The target is an iron-sulfur cluster biosynthesis family protein from unclassified Lactococcus.

Target sequence: MRRKNMSITFDEKVSKKIMEMKSDIPTEIVLDIDHTLYDGKELIRQDCCGVTRYRIVLTNKNAIPPVFDTKIESNIGDVFFQKWALMYLDPQIKIRQNGTLIEIAGNGELIAPNIELVDFRK

Starting nanobody, numbered sequentially rather than by an antibody scheme: QVQLVESGGGLVQAGGSLRLSCAASGRTGNVPLMGWFRQAPGKERDIVAAINNSRGRTYYADSVKGRFTISRDNAKNTVYLQMNSLKPEDTAVYYCNARYREDETGRLMKSWGQGTQVTVSS

Structure prediction before any mutation:
């Protein structure tokens, strides 16, 4: 079920990167927490050093497990997420480039300072 | 680092109740995000319930809504899980989880407890 009050805004630089990666391949966008989304090649790295990790993953809908049970609206399409994990986010978040890093920012708070943008389709 | 100690698990007949406790120690500030996960043999660790004090939010997995209640005593930095109308499928090791910002680095950290066994006999 879509959350009407939740939204993600990808800035122009991150939007461009995602659009370039998606160009000719059907793509779903996932906001992954603690590397829950598994591509069959990646072994468990999600609990490294007791740090919560976020990443943006481009993948096929068929590769999205049922635990990703909600969608968040964004300026470049819906983003799959885990409903329980919404409590870690603000209702409006920005995913933006800061220098060479991509970060997640909330209302007056930096949620994650350095996230990966990963393509599980390639 | 925050240390979490669970208690209150045990053996109970179906239809019975248990109350789990999880005490957080090792920092003087509030630990805003606490919750319970569970893991049955051969399965992945799944969310049960969580509470976000700083945003006044609670979450319950669909399988426990109406039966389980999460609550928190901020003075003791302790979270509770009241489990009523227990079913054999609730049998699992229950883990407490906390997420908080590390004071020195600002990093979003996470801690897990050692787990407490809940067994519901039919």
């Amino acid at each position: 079920m879509r959350r009407k009050n939740m939204s993600i805004t990808f800035d122009e630089k991150v939007s461009k990167k995602i659009m370039e990666m998606k160009s000719d391949i059907p793509t779903e966008i996932v906001l992954d927490i603690d590397h829950t989304l598994y591509d069959g090649k990646e072994l468990i790295r999600q609990d490294c050093c007791g740090v919560t990790r976020y990443r943006i993953v481009l993948t096929n809908k068929n590769a999205i497990p049922p635990v990703f049970d909600t969608k968040i609206e964004s300026n470049i399409g819906d983003v799959f997420f885990q409903k329980w994990a919404l409590m870690y986010l603000d209702p409006q978040i920005k995913i933006r480039q800061n220098g060479t890093l991509i970060e997640i920012a909330g209302n007056g708070e930096l949620i994650a300072p350095n996230i990966e943008l990963v393509d599980f389709r390639k | 680092q925050v240390q979490l100690v669970e208690s209150g698990g045990g053996l109970v007949q179906a239809g019975g109740s248990l109350r789990l406790s999880c005490a957080a120690s090792g920092r003087t500030g509030n630990v805003p995000l606490m919750g319970w996960f569970r893991q049955a043999p051969g399965k992945e660790r799944d969310i049960v319930a969580a509470i976000n004090n700083s945003r006044g939010r609670t979450y319950y997995a669909d399988s426990v809504k109406g039966r389980f209640t999460i609550s928190r005593d901020n003075a003791k930095n302790t979270v509770y899980l009241q489990m009523n109308s227990l079913k054999p499928e609730d049998t699992a090791v229950y883990y407490c989880n906390a997420r908080y910002r590390e004071d020195e680095t600002g990093r979003l950290m996470k801690s897990w407890g050692q787990g407490t066994q809940v067994t519901v006999s039919s």

All structures and binding effects here are computed, not measured.

## Variant 1: L33V/R55T/R99N/K110T

In the starting parent, Leu33 touches target Tyr88, and Arg55 forms salt bridges with target Asp90 and Glu109. Binder Arg99 and Lys110 both pair with target Asp34, and the lysine also with Asp47. Predicted affinity decreases. The variant cannot be placed reliably, so removing charges that complement an acidic surface is only a plausible cause.

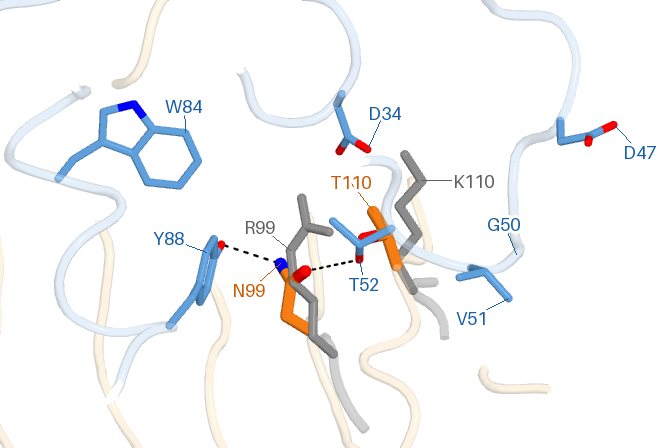
K110T and R99N near target Asp34, Asp47 and Tyr88, with old side chains gray, new ones orange and target residues blue. Each close-up shows one of several predicted models, with close polar atoms joined by dashes; the text counts only contacts that most of the models share.

## Variant 2: R107F/L108Y

In CDR3, Arg107 grazes target Val51, while Leu108 lies against target Thr52, their backbones hydrogen-bonded. The calculation favors this variant, which becomes the parent. Phe107 rests on target Val51 and Pro113. Tyr108 keeps the backbone bond, and both touches and hydrogen-bonds to target Glu109. Either ring may help by covering more surface.

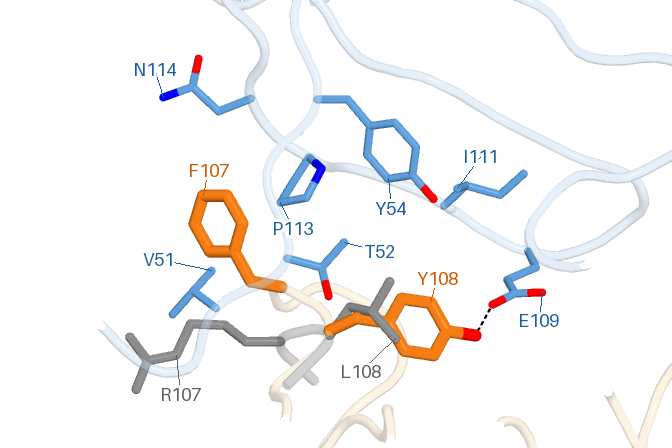
L108Y and R107F beside target Val51, Thr52, Glu109 and Pro113.

## Variant 3: R57V/R99H

Arg57 in CDR2 contacts target Met87 and the Leu86 backbone; Arg99 in CDR3 engages target Asp34, Thr52 and Tyr88. Predicted affinity is essentially unchanged, and the parent stays. The binder shifts and Val57 loses contact, while His99 retains target Thr52 and Tyr88 without the salt bridge. Neither arginine appears essential.

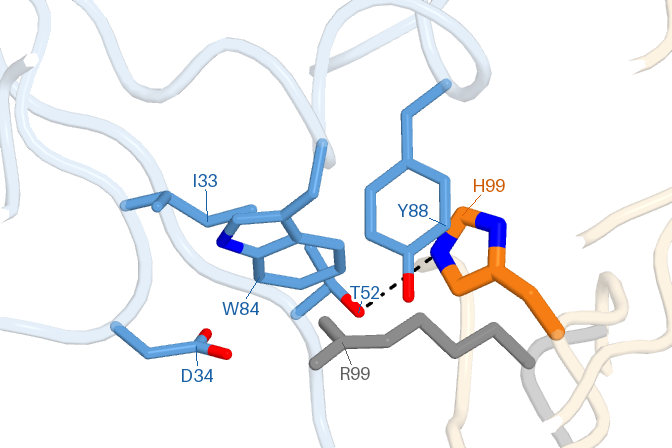
R99H among target Asp34, Thr52 and Tyr88.

## Variant 4: P32K/R99Y

Pro32 in CDR1 has no lasting contact, and binder Arg99 pairs with target Asp34. The variant is predicted to bind better, and both substitutions carry forward. Lys32 takes over the salt bridges to target Asp90 and Glu109 from binder Arg55. Tyr99 fits against target Thr52 and Tyr88 and hydrogen-bonds to Tyr54. Better charge placement, aromatic packing or both could be responsible.

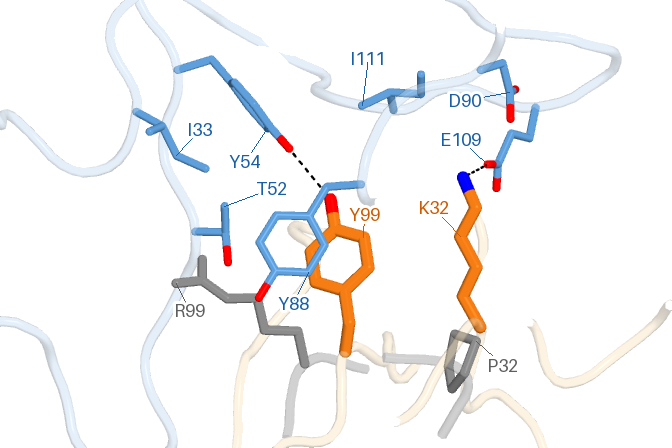
R99Y and P32K with target Tyr54, Tyr88, Asp90 and Glu109.

## Variant 5: Y108G

Binder Tyr108 holds target Glu109 through its side chain and Thr52 through its backbone. Predicted affinity decreases sharply. Glycine preserves the backbone bonding but loses target Glu109, and binder Lys32 releases target Asp90. The tyrosine side chain evidently matters, and glycine may also loosen the loop.

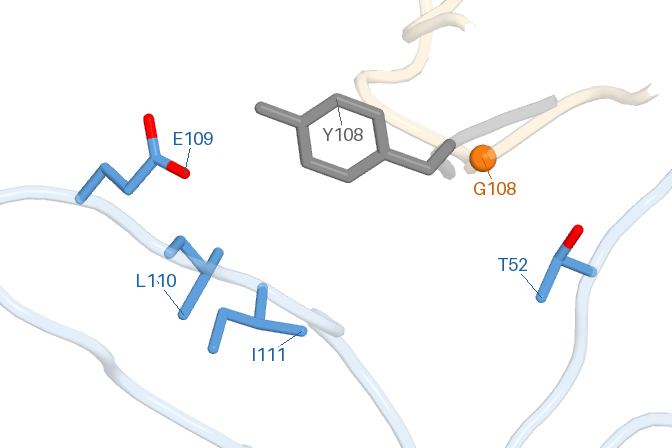
Y108G beside target Thr52, Glu109 and Ile111.

## Variant 6: M34I/Y99N

Binder Met34 makes no persistent contact, whereas Tyr99 meets target Thr52, Tyr54 and Tyr88. The calculation finds little difference, so the parent is retained. Asn99 hydrogen-bonds to target Thr52 and still touches Tyr88, suggesting that a smaller polar residue can stand in for the ring.

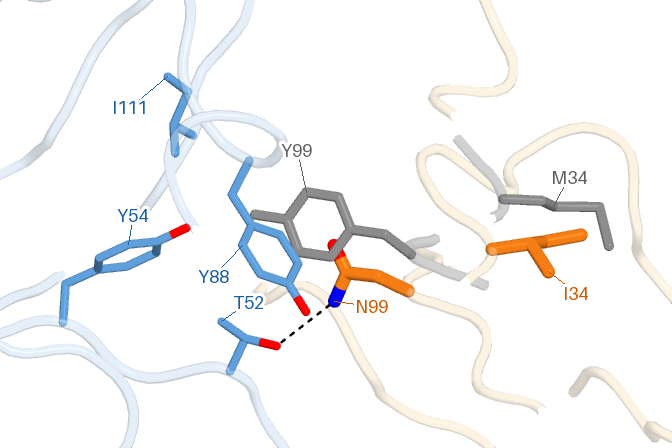
Y99N and M34I, shown with target Thr52, Tyr54 and Tyr88.

## Variant 7: L33V

Leu33 in CDR1 sits against the target's helical Met87 and Tyr88. Predicted affinity increases, giving a new parent. Valine keeps both contacts, binder Asn52 regains a hydrogen bond to the target Met87 backbone, and binder Tyr59 reaches target Lys83. The shorter side chain probably lets CDR2 settle against the helix.

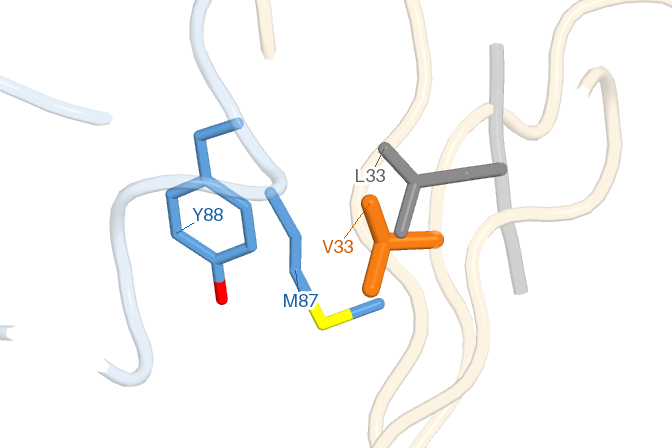
L33V against target Met87 and Tyr88.

## Variant 8: V33A/R57E/T58I/K110N

Binder Val33 contacts target Met87 and Tyr88, Arg57 lies near the like-charged target Lys4, and Thr58 skims target Met87. Binder Lys110 pairs with target Asp34. The calculation strongly disfavors the combination. Ala33 loses target Met87, and Asn110 keeps its hydrogen bonds but forfeits the salt bridge. Either loss could contribute, though neither is isolated.

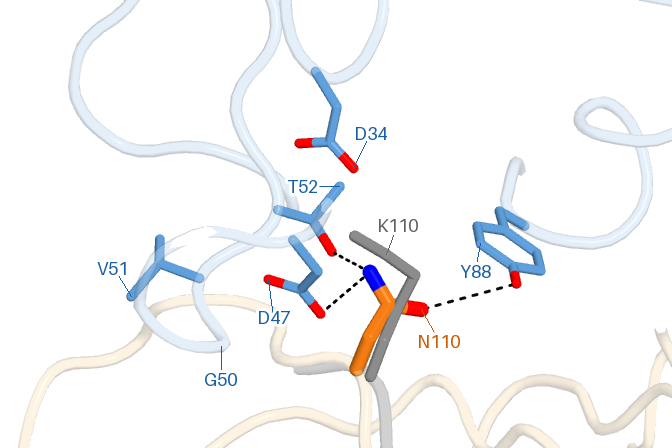
K110N near target Asp34, Gly50 and Thr52.

## Variant 9: R101I/Y108T

In CDR3, Arg101 only brushes target Glu109, while Tyr108 lies across target Glu109 and Ile111. This variant is predicted to bind far worse. No dependable complex emerges to explain why, although the result agrees with the cost of removing the tyrosine in variant 5.

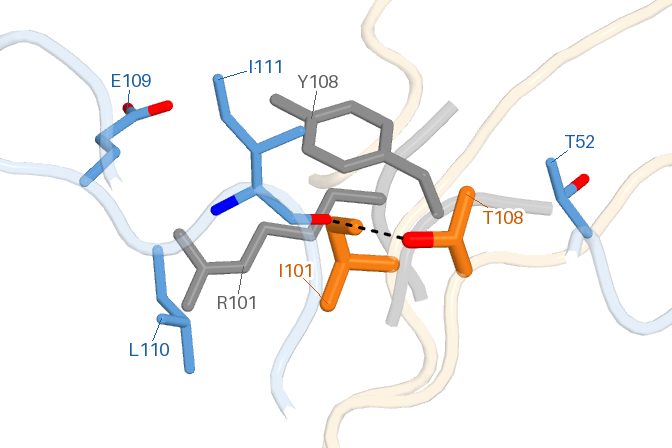
Y108T and R101I with target Thr52, Glu109 and Ile111.

## Variant 10: Y99E/F107L

Binder Tyr99 contacts target Thr52, Tyr54 and Tyr88, and Phe107 covers target Pro113. Predicted affinity decreases. Leu107 keeps its contact, but Glu99 loses the bond to target Tyr54. Since asparagine is tolerated there without that bond, a negative charge near target Asp34 may be the problem; the leucine could also contribute.

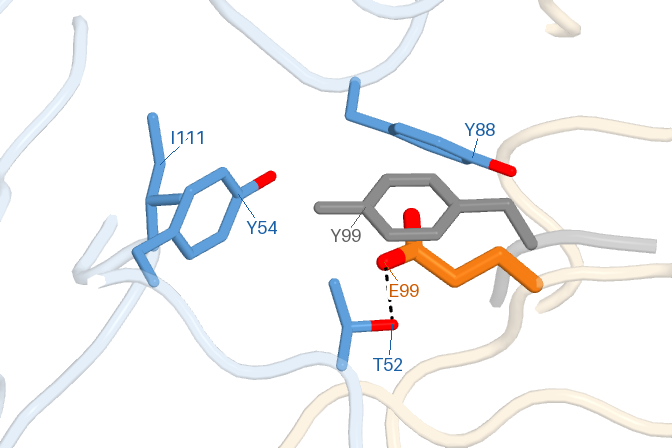
Y99E among target Thr52, Tyr54 and Tyr88.

## Variant 11: R55Y/Y108V

Binder Arg55 has only a glancing contact with target Pro91, while Tyr108 engages target Thr52, Glu109 and Ile111. The pair is heavily disfavored by the calculation. Its binding geometry is uncertain, but valine lacks tyrosine's reach and hydroxyl, again pointing tentatively to binder position 108.

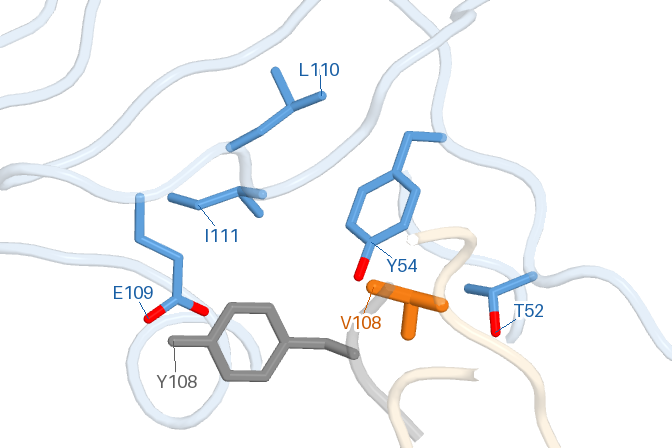
Y108V beside target Thr52, Glu109 and Ile111.

## Variant 12: N53L/R57S/T105G/K110G

Binder Asn53 and Thr105 lack stable contacts, and Arg57 sits near target Lys4. Binder Lys110 bonds to target Asp34, Thr52 and the Gly50 backbone. The variant is predicted to bind worse. Ser57 grazes target Met87, Gly110 loses the lysine's bonds, and binder Tyr108 loses its backbone pairing with target Thr52. A loosened CDR3 is a likely explanation.

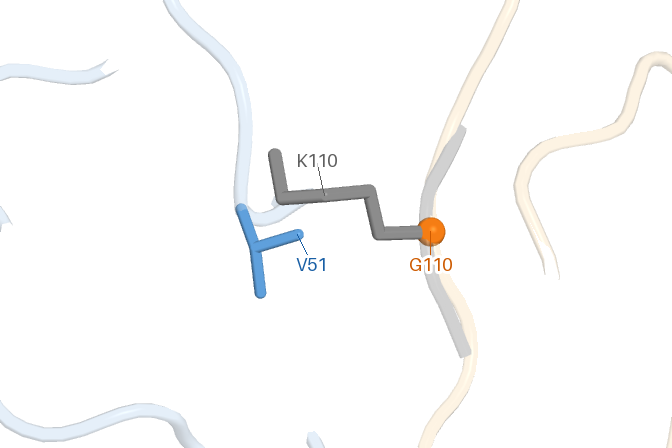
K110G near target Val51, with the old binder overlaid on the new pose.

## Variant 13: A50L/Y59I/F107I/M109S

In CDR2, Ala50 touches target Met87, and Tyr59 touches target Lys83 and Trp84. In CDR3, Phe107 meets target Pro113, and Met109 meets target Gly50 and Val51. Predicted affinity decreases greatly. Leu50 adds target Tyr88 and Ile107 holds its contact, but Ile59 and framework Phe37 both lose target Trp84. Ser109 trades packing for a hydrogen bond to the target Gly50 backbone. Poorer nonpolar fit at either site could account for the drop.

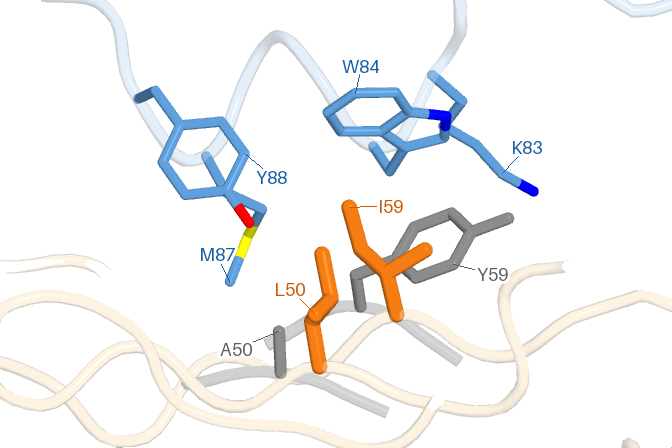
Y59I and A50L against target Lys83, Trp84, Met87 and Tyr88.

## Variant 14: M34I/N53L/R57E/E102S

Binder Met34, Asn53 and Glu102 have no consistent target partners, while Arg57 lies close to target Lys4. The calculation favors the variant, and all four substitutions are kept. Glu57 forms a salt bridge with target Arg3 and touches Met87, and binder Arg55 bonds to target Asp90 and the Leu89 backbone. The other new residues remain out of contact. Charge reversal is thus a plausible cause, but it is not isolated, and R57E also appears in disfavored variant 8, without that salt bridge.

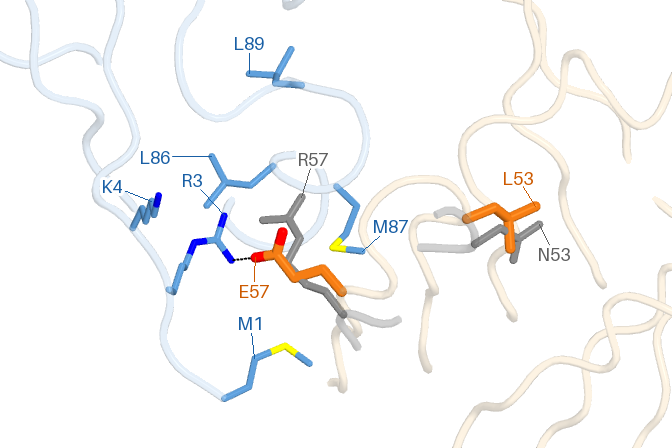
R57E and N53L with target Arg3, Lys4 and Met87.

## Variant 15: Y99V/K110G

Binder Tyr99 and Lys110 both rest against target Thr52 and Tyr88. The tyrosine also bonds to target Tyr54, and the lysine to target Asp34 and Gly50. The variant is predicted to bind much worse. Val99 retains only target Tyr88, Gly110 disengages, and the binder shifts, breaking its Tyr108 backbone pairing. As in variant 12, CDR3 seems to lose an anchor.

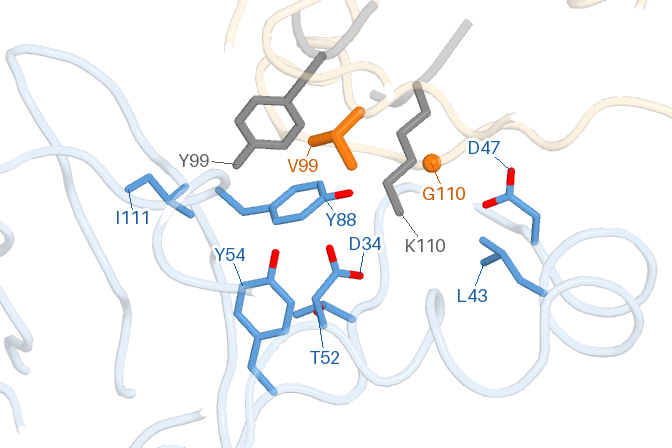
K110G and Y99V near target Asp34, Thr52, Tyr54 and Tyr88.

## Variant 16: Y59N

Binder Tyr59 spans target Lys83, Trp84 and Met87. With this single substitution, predicted affinity decreases. Asn59 scarcely reaches those residues, suggesting that a small polar side chain cannot replace a broad ring on this helix.

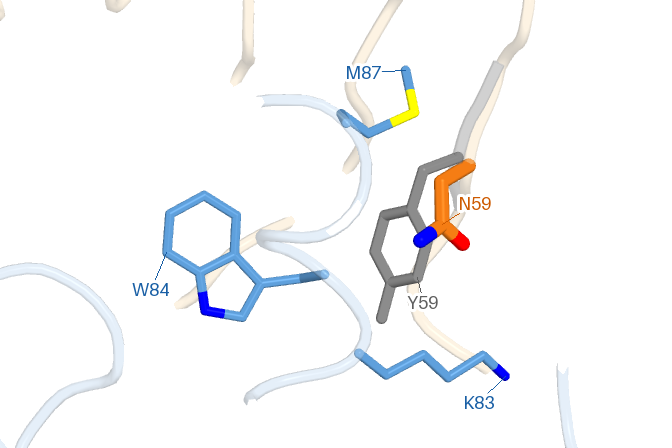
Y59N beside target Lys83, Trp84 and Met87.

## What the predictions favor

The best design is variant 14, predicted to bind far better than the start, with a confidently modelled interface. It carries P32K/L33V/M34I/N53L/R57E/R99Y/E102S/R107F/L108Y.

Final sequence: QVQLVESGGGLVQAGGSLRLSCAASGRTGNVKVIGWFRQAPGKERDIVAAINLSRGETYYADSVKGRFTISRDNAKNTVYLQMNSLKPEDTAVYYCNAYYRSDETGFYMKSWGQGTQVTVSS

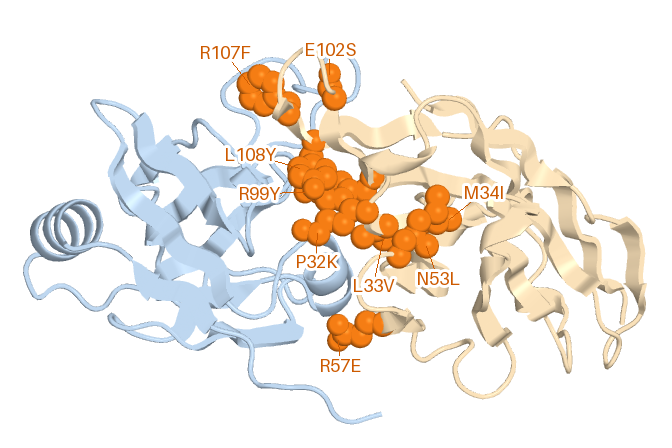
The final complex, with the target pale blue, the binder pale orange and side chains that differ from the start as orange spheres.

The predictions favor a CDR3 whose backbone pairs with target Gly50 and Thr52. Its key side chains appear to be Tyr108, across target Glu109 and Ile111, and Lys110, beside target Asp34. Nonpolar Phe107 and Met109 cover the surface around target Val51. Binder position 99 is more permissive: tyrosine fits, and histidine and asparagine each occur in a variant with little predicted change.

Against the target helix from Lys83 to Tyr88, the calculation prefers compact Val33 and aromatic Tyr59, with framework Phe37 and Ile47 covering target Trp84. Complementary charges surround this patch, with binder Lys32 and Arg55 facing target Asp90, and binder Glu57 facing target Arg3.

In the binder, the clearest things to avoid are small replacements for Tyr108 or Tyr59. On the weaker evidence of combined substitutions, the predictions also disfavor removing Lys110, placing an acid at position 99, or shrinking Val33 or Met109.